Q: The target is the ribosomal silencing factor RsfS from Acidobacteriota: MENVDLFVNTVINAAEDKKAENIEVLKVSDLTTIADFFVIMTGNSKVQNQAIADAIVEKAGKKGLFSVEGYDLAEWILLDYGSVIVHIFTPEKREFYDLESLWADAEKILKRDEN

The starting minibinder is: MEELRRRALEIAERLAEEFRRRAEAAEDMREINTDLAAEYLDRFMEEADELLKDEDPEIAEEIEREYKGYLFDLLIEMMREIKLRERAEEAARQ

Co-folded model of the target and the binder:
Amino acid sequence: MENVDLFVNTVINAAEDKKAENIEVLKVSDLTTIADFFVIMTGNSKVQNQAIADAIVEKAGKKGLFSVEGYDLAEWILLDYGSVIVHIFTPEKREFYDLESLWADAEKILKRDEN
Amino acid sequence: MEELRRRALEIAERLAEEFRRRAEAAEDMREINTDLAAEYLDRFMEEADELLKDEDPEIAEEIEREYKGYLFDLLIEMMREIKLRERAEEAARQ
């Protein structure tokens, strides 16, 4: 099992604990040099997005966390872990940027919706 | 179609350049964040919509999506680069 796969699963589990929705994992390493994976998810409020980000940082740790962007407004929070970038959107911003369509050729590693 | 793609690319590249200049001139790096990046993406969509207003909607959407993604990548890369550069400069001053 690769360390990045374990890391991504930790991110997903932390996000699920805070009821993040529509979690998608895109393998983008063949399409861009920015990262190997995008982990994209939706919270239904700015406060929930902050809670999701906090849970991810708590569970996945600060080791390797390069930056947190957009936390205050929380319409689009970006957690830059280098090879993995986590995107937390409100529903309106998720639809507007439509990252899954931008990276339609990316390998999708499907994540279960909230169970 | 080829000309419209070139013009959409030019819009994206100009906006990326404006973002970079603003980021390099910023006094407070906390202002260079995803909220600012979102403003530039909004401006791209507005300019691209005007460019493509008379085109087939499916073609216009394809062009917009392609160059929105191009700009998106550049904005993330630039945010990372600026923050790395500032951290290196702070370390050197200490």
């Amino acid at each position: 099992m690769e360390n990045v796969d374990l890391f991504v699963n930790t991110v997903i589990n932390a996000a699920e604990d805070k009821k993040a929705e529509n979690i998608e994992v895109l393998k983008v390493s063949d399409l861009t040099t920015i990262a190997d994976f995008f982990v994209i998810m939706t919270g239904n409020s700015k406060v929930q997005n902050q809670a999701i980000a906090d849970a991810i940082v708590e569970k996945a740790g600060k080791k390797g966390l390069f930056s947190v962007e957009g936390y205050d407004l929380a319409e689009w929070i970006l957690l830059d872990y280098g090879s993995v970038i986590v995107h937390i959107f409100t529903p309106e911003k998720r639809e507007f940027y439509d990252l899954e369509s931008l990276w339609a050729d990316a390998e999708k590693i499907l994540k279960r919706d909230e169970n | 179609m080829e000309e419209l793609r070139r013009r959409a690319l030019e819009i994206a590249e100009r906006l990326a350049e404006e973002f970079r200049r603003r980021a390099e001139a910023a006094e407070d790096m906390r202002e260079i964040n995803t909220d600012l990046a979102a403003e530039y993406l909004d401006r791209f969509m507005e300019e691209a919509d005007e460019l493509l207003k008379d085109e087939d909607p499916e073609i216009a959407e394809e062009i917009e999506r392609e160059y929105k993604g191009y700009l998106f990548d550049l904005l993330i890369e630039m945010m990372r680069e600026i923050k790395l550069r500032e951290r290196a400069e702070e370390a050197a001053r200490q």

A: Every structure and every gain, loss or lack of change discussed here is computed, not measured.

Q: How would you describe the impact of R65K on binding? R65, in the binder's third helix, lies against target S101 and L102.

A: Negligible, most likely, so the starting sequence remains the working design. Lysine keeps S101 but loses L102, a contact that seems dispensable.

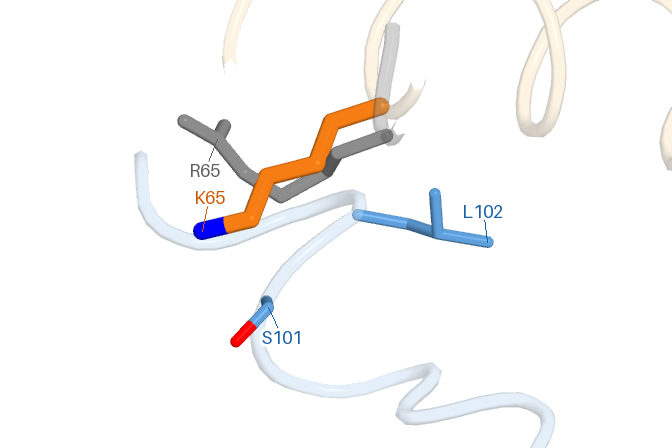
R65K near target S101 and L102, with the old side chain gray, the new one orange and target residues blue. Only one of the repeated predictions is pictured each time, with dashes for its possible hydrogen bonds; some don't hold up in repeat predictions, and the text doesn't count them.

Q: I only have budget for mutants that improve binding. Does T34D+D35Y+L41V qualify? In the second helix, T34 rests on target E69, W76 and L78 and hydrogen-bonds to the G70 and W76 backbone. D35 touches target L73, and L41 meets W76 and Y97.

A: It doesn't; predicted binding drops sharply, and no reliable pose emerges. Placing aspartate beside acidic E69 and hydrophobic L78 may be costly, though any of the substitutions could contribute.

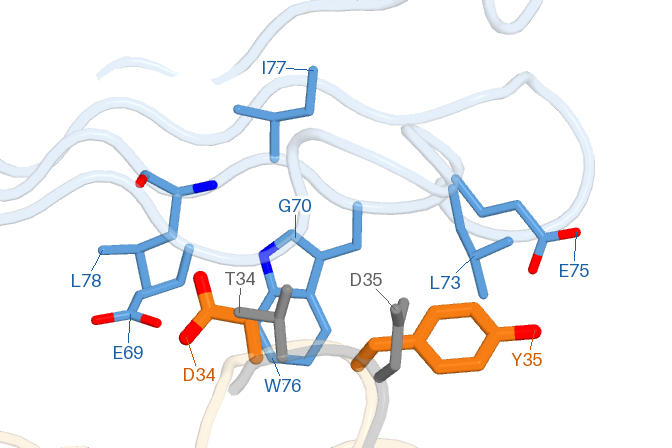
T34D and D35Y laid onto the earlier pose, near target E69, G70, L73, W76 and L78.

Q: Suppose K68D+D73Y+R80K+R87M were introduced into the third helix. What would happen? K68 contacts target L102 and the F96 backbone; D73 contacts T32, I34 and W103. R80 bonds to target D80 and the I34 and G82 backbone, and both arginines lie on F66.

A: Probably little change at all. D68 only grazes the target, but Y73 reaches target V28, T32, F38 and W103. K80 preserves the salt bridge and backbone bonds, and M87 still covers F66. Gains and losses may cancel.

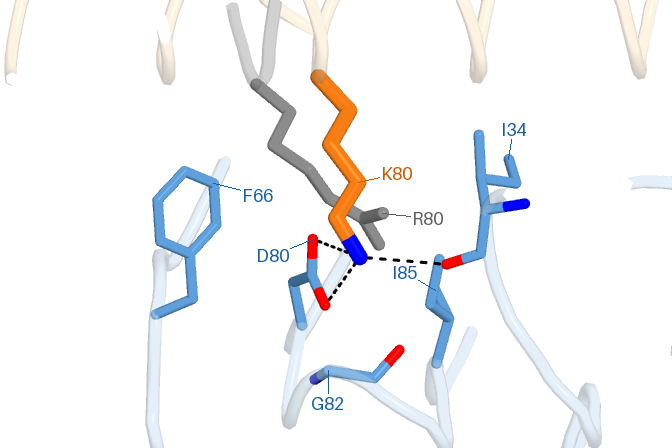
R80K among target I34, F66, D80, G82 and I85.

Q: For my report, what is the expected effect of T34V+L41S+L84Q? T34 and L41 flank target W76, while L84, in the third helix, sits on target F66.

A: Expected to diminish binding greatly. Valine fills threonine's space but has no hydroxyl, and the backbone hydrogen bonds disappear. S41 loses W76 and Q84 leaves F66, so the damage may be shared.

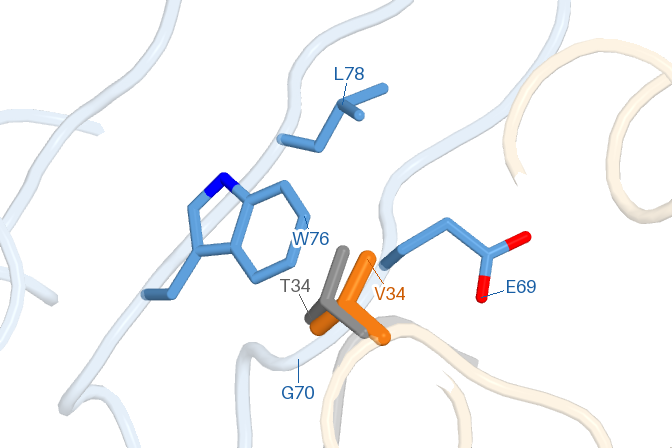
T34V beside target E69, G70, W76 and L78.

Q: What impact would D35M+R65V+D73Q have? D35 touches target L73, R65 meets S101 and L102, and D73 hydrogen-bonds to T32.

A: Strongly negative, most likely. The complex cannot be modelled with confidence, so there are no contacts to explain why.

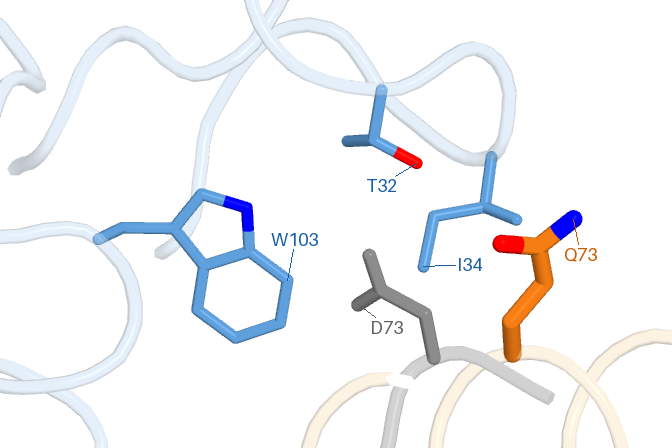
D73Q near target T32, I34 and W103.

Q: Does D35E alone merit my budget? The aspartate leans on target L73.

A: It doesn't; predicted binding is flat. Glutamate keeps the charge and the L73 contact, which probably makes it a near equivalent.

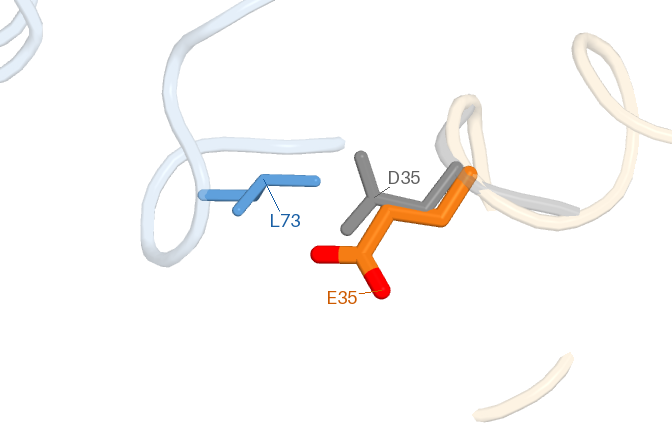
D35E beside target L73.

Q: Suppose the binder carried M1P+A37M+K68M+F72P. M1 is off the interface, A37 grazes target W76, and K68 contacts F96 and L102. F72, in the third helix, nestles among target F38, W76, H87 and L99.

A: Binding would probably weaken. M37 reaches W76 and M68 keeps L102, but P72 leaves the aromatic pocket for L102 and W103. Proline is the main suspect, since it removes the ring and tends to disrupt helices.

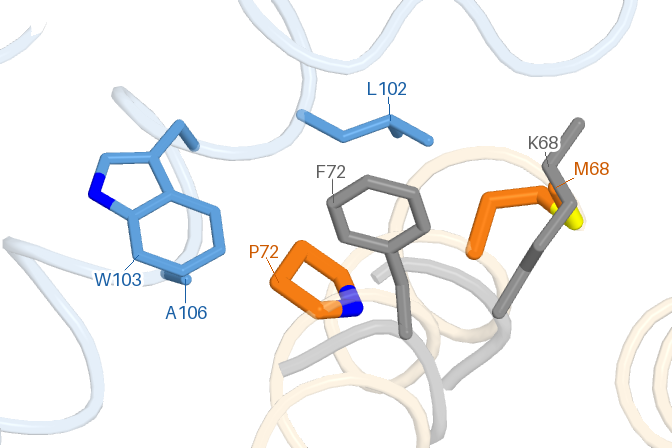
F72P and K68M near target L102, W103 and A106, with the old binder laid onto the new pose.

Q: What should I report for T34S+A37R+F72L+L84F? T34, A37 and F72 surround target W76, and L84 touches F66.

A: Expected to diminish binding severely, with no dependable pose. Shrinking T34 and F72 while adding a bulky charge may spoil the fit around W76. Keeping a hydroxyl at 34 does not rescue this combination.

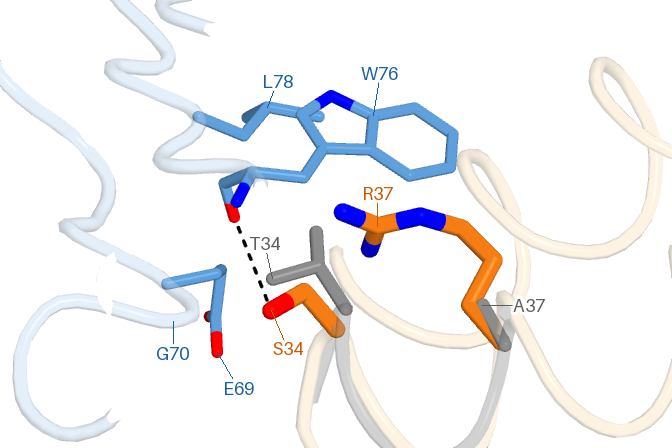
T34S and A37R near target E69, G70, W76 and L78.

Q: How would you describe the impact of T34F+D73L+K83Y? T34 and D73 hydrogen-bond to the target, and third-helix K83 lies on target F66 while pairing with E69.

A: Very negative, most likely, and the pose is unresolved. The substitutions give up polar bonds, and phenylalanine may be too large for threonine's niche.

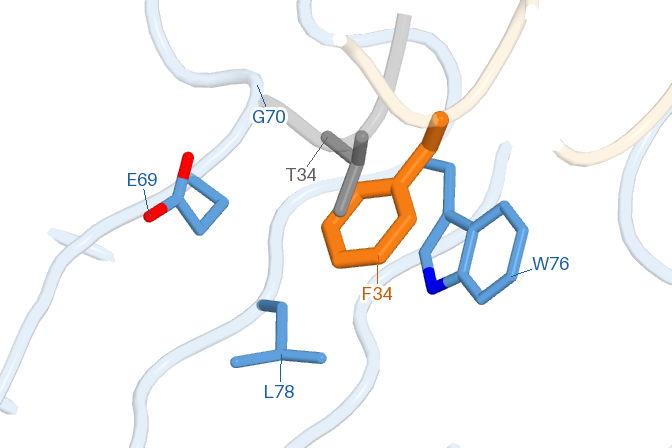
T34F near target E69, G70, W76 and L78.

Q: Does A37M+R65K+G69A qualify for my budget? A37 brushes target W76, R65 meets S101 and L102, and third-helix G69 skims L102.

A: It qualifies; predicted binding goes up, and this becomes the working design. M37 still only brushes W76 and K65 keeps both neighbours, while A69 gains target W103. Since R65K alone was neutral, alanine's added contact and preference for helices offer a plausible, unproven explanation.

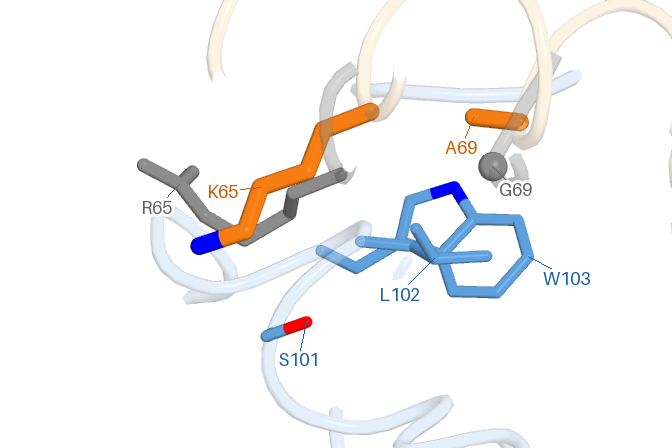
R65K and G69A beside target S101, L102 and W103.

Q: Suppose A26L+I32V+D42E were added. A26 and I32 are loop residues, with only I32 grazing target E69. D42, in the second helix, touches target F96 and hydrogen-bonds to Y97.

A: Binding would likely improve, making this the working design. E42 keeps those contacts, also lies against Y97 and forms a salt bridge with target K93. The loop residues gain no contacts, so glutamate's longer reach may be what helps.

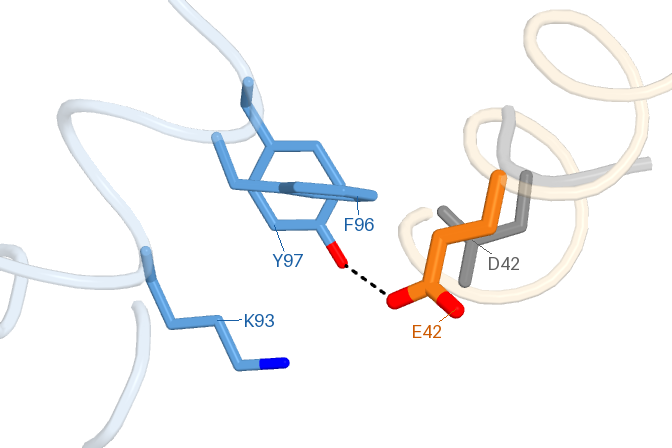
D42E with target K93, F96 and Y97.

Q: What is the expected effect of A38S+M45L+F72L+L84F? In the second helix, A38 touches target W76 and Y97, and M45 touches F96. F72 fills its pocket, and L84 meets target F66.

A: Expected to diminish binding. S38 hydrogen-bonds to Y97 and L45 keeps F96, but L72 retains only W76 and F84 scarcely reaches F66. Leucine probably underfills the pocket.

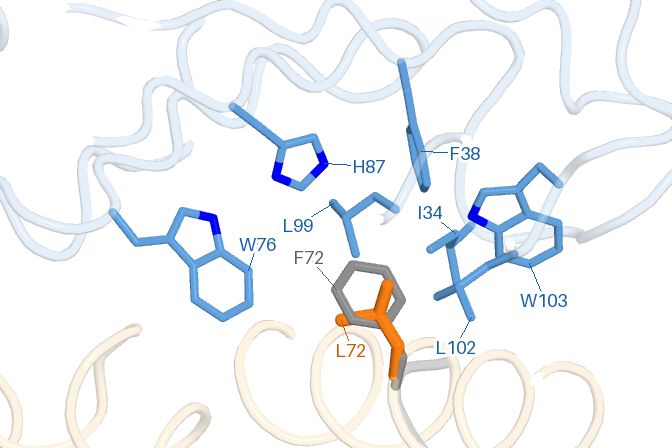
F72L among target I34, F38, W76, H87, L99, L102 and W103.

Q: What impact would K68M have by itself? K68 now lies on target L102 and hydrogen-bonds to the Y97 backbone.

A: Positive, most likely, and it joins the working design. Methionine gives up the hydrogen bond but keeps L102, perhaps suiting that hydrophobic neighbour better than a charged lysine. The earlier mutant containing K68M may have been held back by its other substitutions.

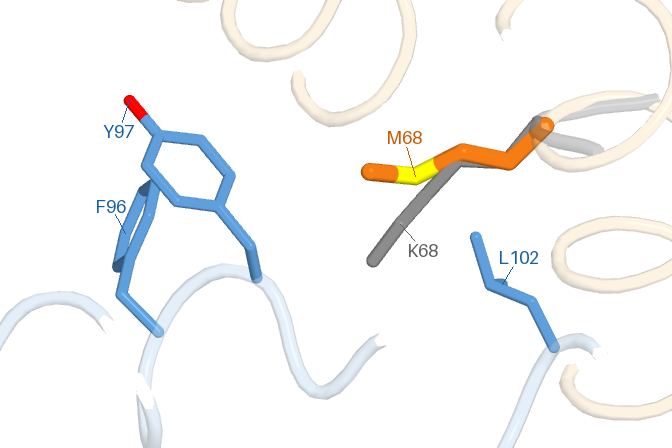
K68M near target F96, Y97 and L102.

Q: Is V32I+N33L+K83M worth my budget? The loop residues V32 and N33 skim target E69, with which K83 forms a salt bridge.

A: It isn't; predicted binding falls steeply. M83 keeps F66 but loses the salt bridge. Binder T34 slips off W76 and L78, and binder E31 approaches the like-charged target D72, so a shifted loop may share the blame.

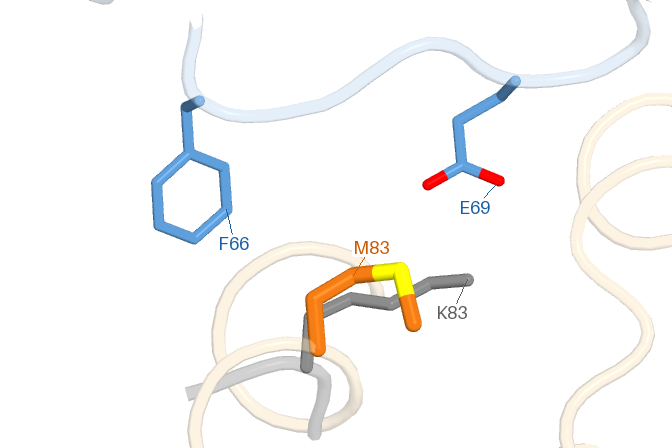
K83M beside target F66 and E69.

Q: Suppose R80H were introduced. R80 pairs with target D80, bonds to the I34 and G82 backbone and rests on F66.

A: Binding would probably weaken a great deal. Only the F66 contact survives. Histidine is shorter and mostly uncharged, so it apparently cannot sustain the network that lysine preserved.

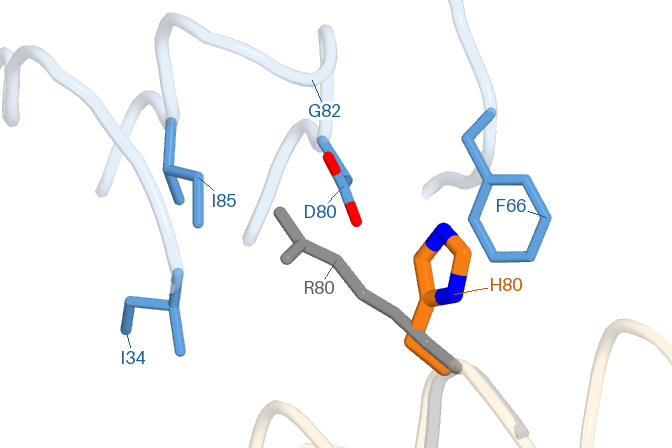
R80H among target I34, F66, D80, G82 and I85.

Q: What do I report for A23G+D35E+D56E+D73S? First-helix A23 and loop residue D56 are off the interface. D35 touches target L73, and D73 hydrogen-bonds to T32 beside I34.

A: Expected to enhance binding, so this becomes the working design. The contacts are essentially unchanged and do not explain the gain. Serine may help by keeping the T32 bond without placing a charge against I34, but its effect is not isolated.

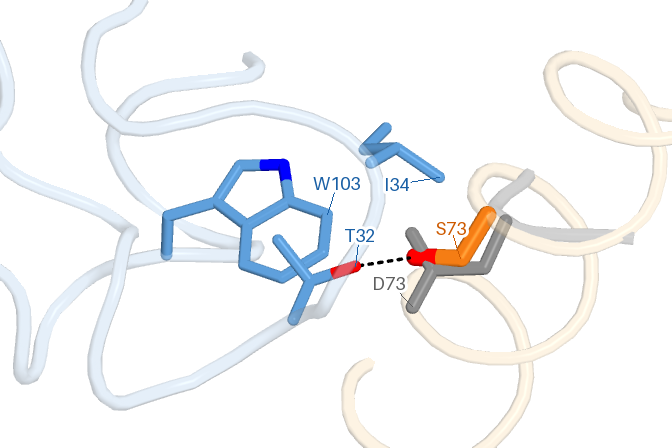
D73S near target T32, I34 and W103.

Q: How would you describe the impact of E35H+A38P+L84E? These positions touch target L73, Y97 and F66, respectively.

A: Strongly negative, most likely. H35 moves to target E69 and G70, P38 moves to W76, and binder T34 loses its hold on W76 and L78. Proline may distort the second helix, while E84 puts a charge against F66.

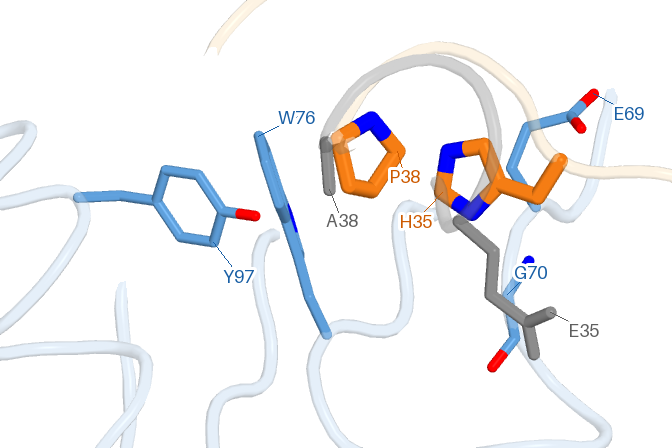
E35H and A38P near target E69, G70, W76 and Y97, with the old binder laid onto the new pose.

Q: Does M68L+E77V+K83R qualify for my budget? M68 touches target L102, third-helix E77 hydrogen-bonds to T33 and lies on I34, and K83 contacts F66 and E69.

A: It doesn't; predicted binding goes down. L68 and R83 keep their partners, but V77 loses the T33 bond and most of its contact with I34, making it the likeliest cause.

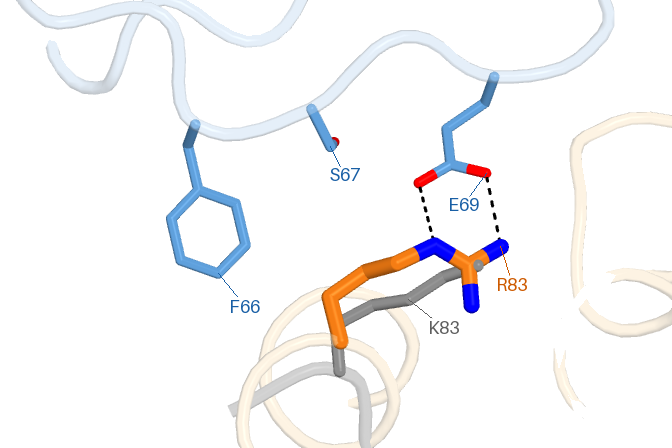
K83R beside target F66, S67 and E69.

Q: Suppose E42D+A69R+E77K were introduced. E42 contacts target F96 and Y97, A69 touches W103, and E77 meets T33 and I34.

A: Probably little change at all, so the working design stays. R69 adds a bond to the target L102 backbone and a salt bridge with D105, and K77 keeps both partners. D42 retains only its Y97 hydrogen bond, which may offset those gains.

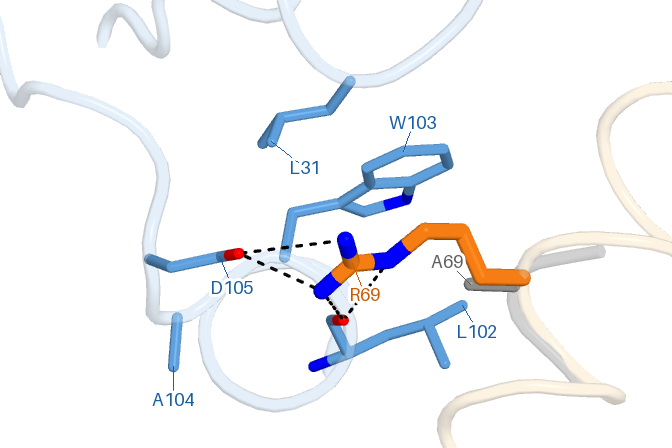
A69R near target L102, W103 and D105.

Q: Which design is best overall?

A: The one carrying A23G+A26L+I32V+D35E+A37M+D42E+D56E+R65K+K68M+G69A+D73S, which has a confidently modelled interface and is predicted to bind far better than the start: MEELRRRALEIAERLAEEFRRRGEALEDMREVNTELMAEYLERFMEEADELLKDEEPEIAEEIEKEYMAYLFSLLIEMMREIKLRERAEEAARQ

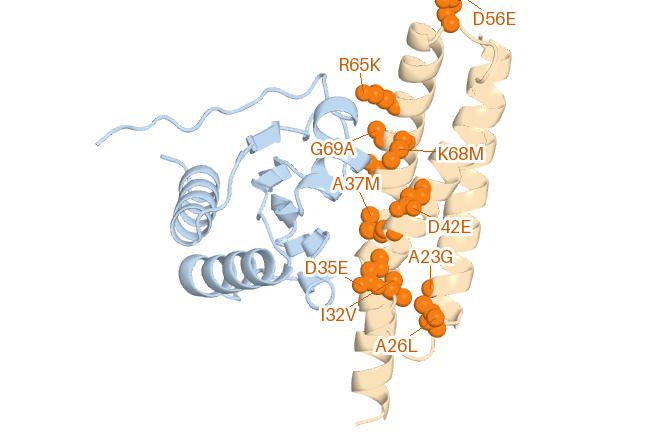
The final complex, with the target pale blue, the binder pale orange and side chains that differ from the start as orange spheres.

Q: What does this target want from a binder?

A: The predictions favor two helices covering its aromatic surface, secured by polar bonds. The clearest single-substitution evidence supports a long, positive residue at binder position 80, reaching target D80 and the nearby backbone, and methionine over lysine at 68, against target L102.

Combined substitutions suggest keeping binder F72 in the pocket lined by target F38, W76, H87 and L99, and binder T34 and L41 against W76. They also favor glutamate at 42 by target F96 and Y97, a hydrogen-bonding side chain at 77 for T33, a positive charge at 83 for E69, and leucine at 84 on F66. Alanine at 69 and serine at 73 accompany predicted gains, though both positions accept larger residues in some mutants.

The predictions argue against prolines in the contact helices, a smaller side chain at 72, histidine at 80 and replacing T34, which accompanies a large predicted loss in every mutant that tries it.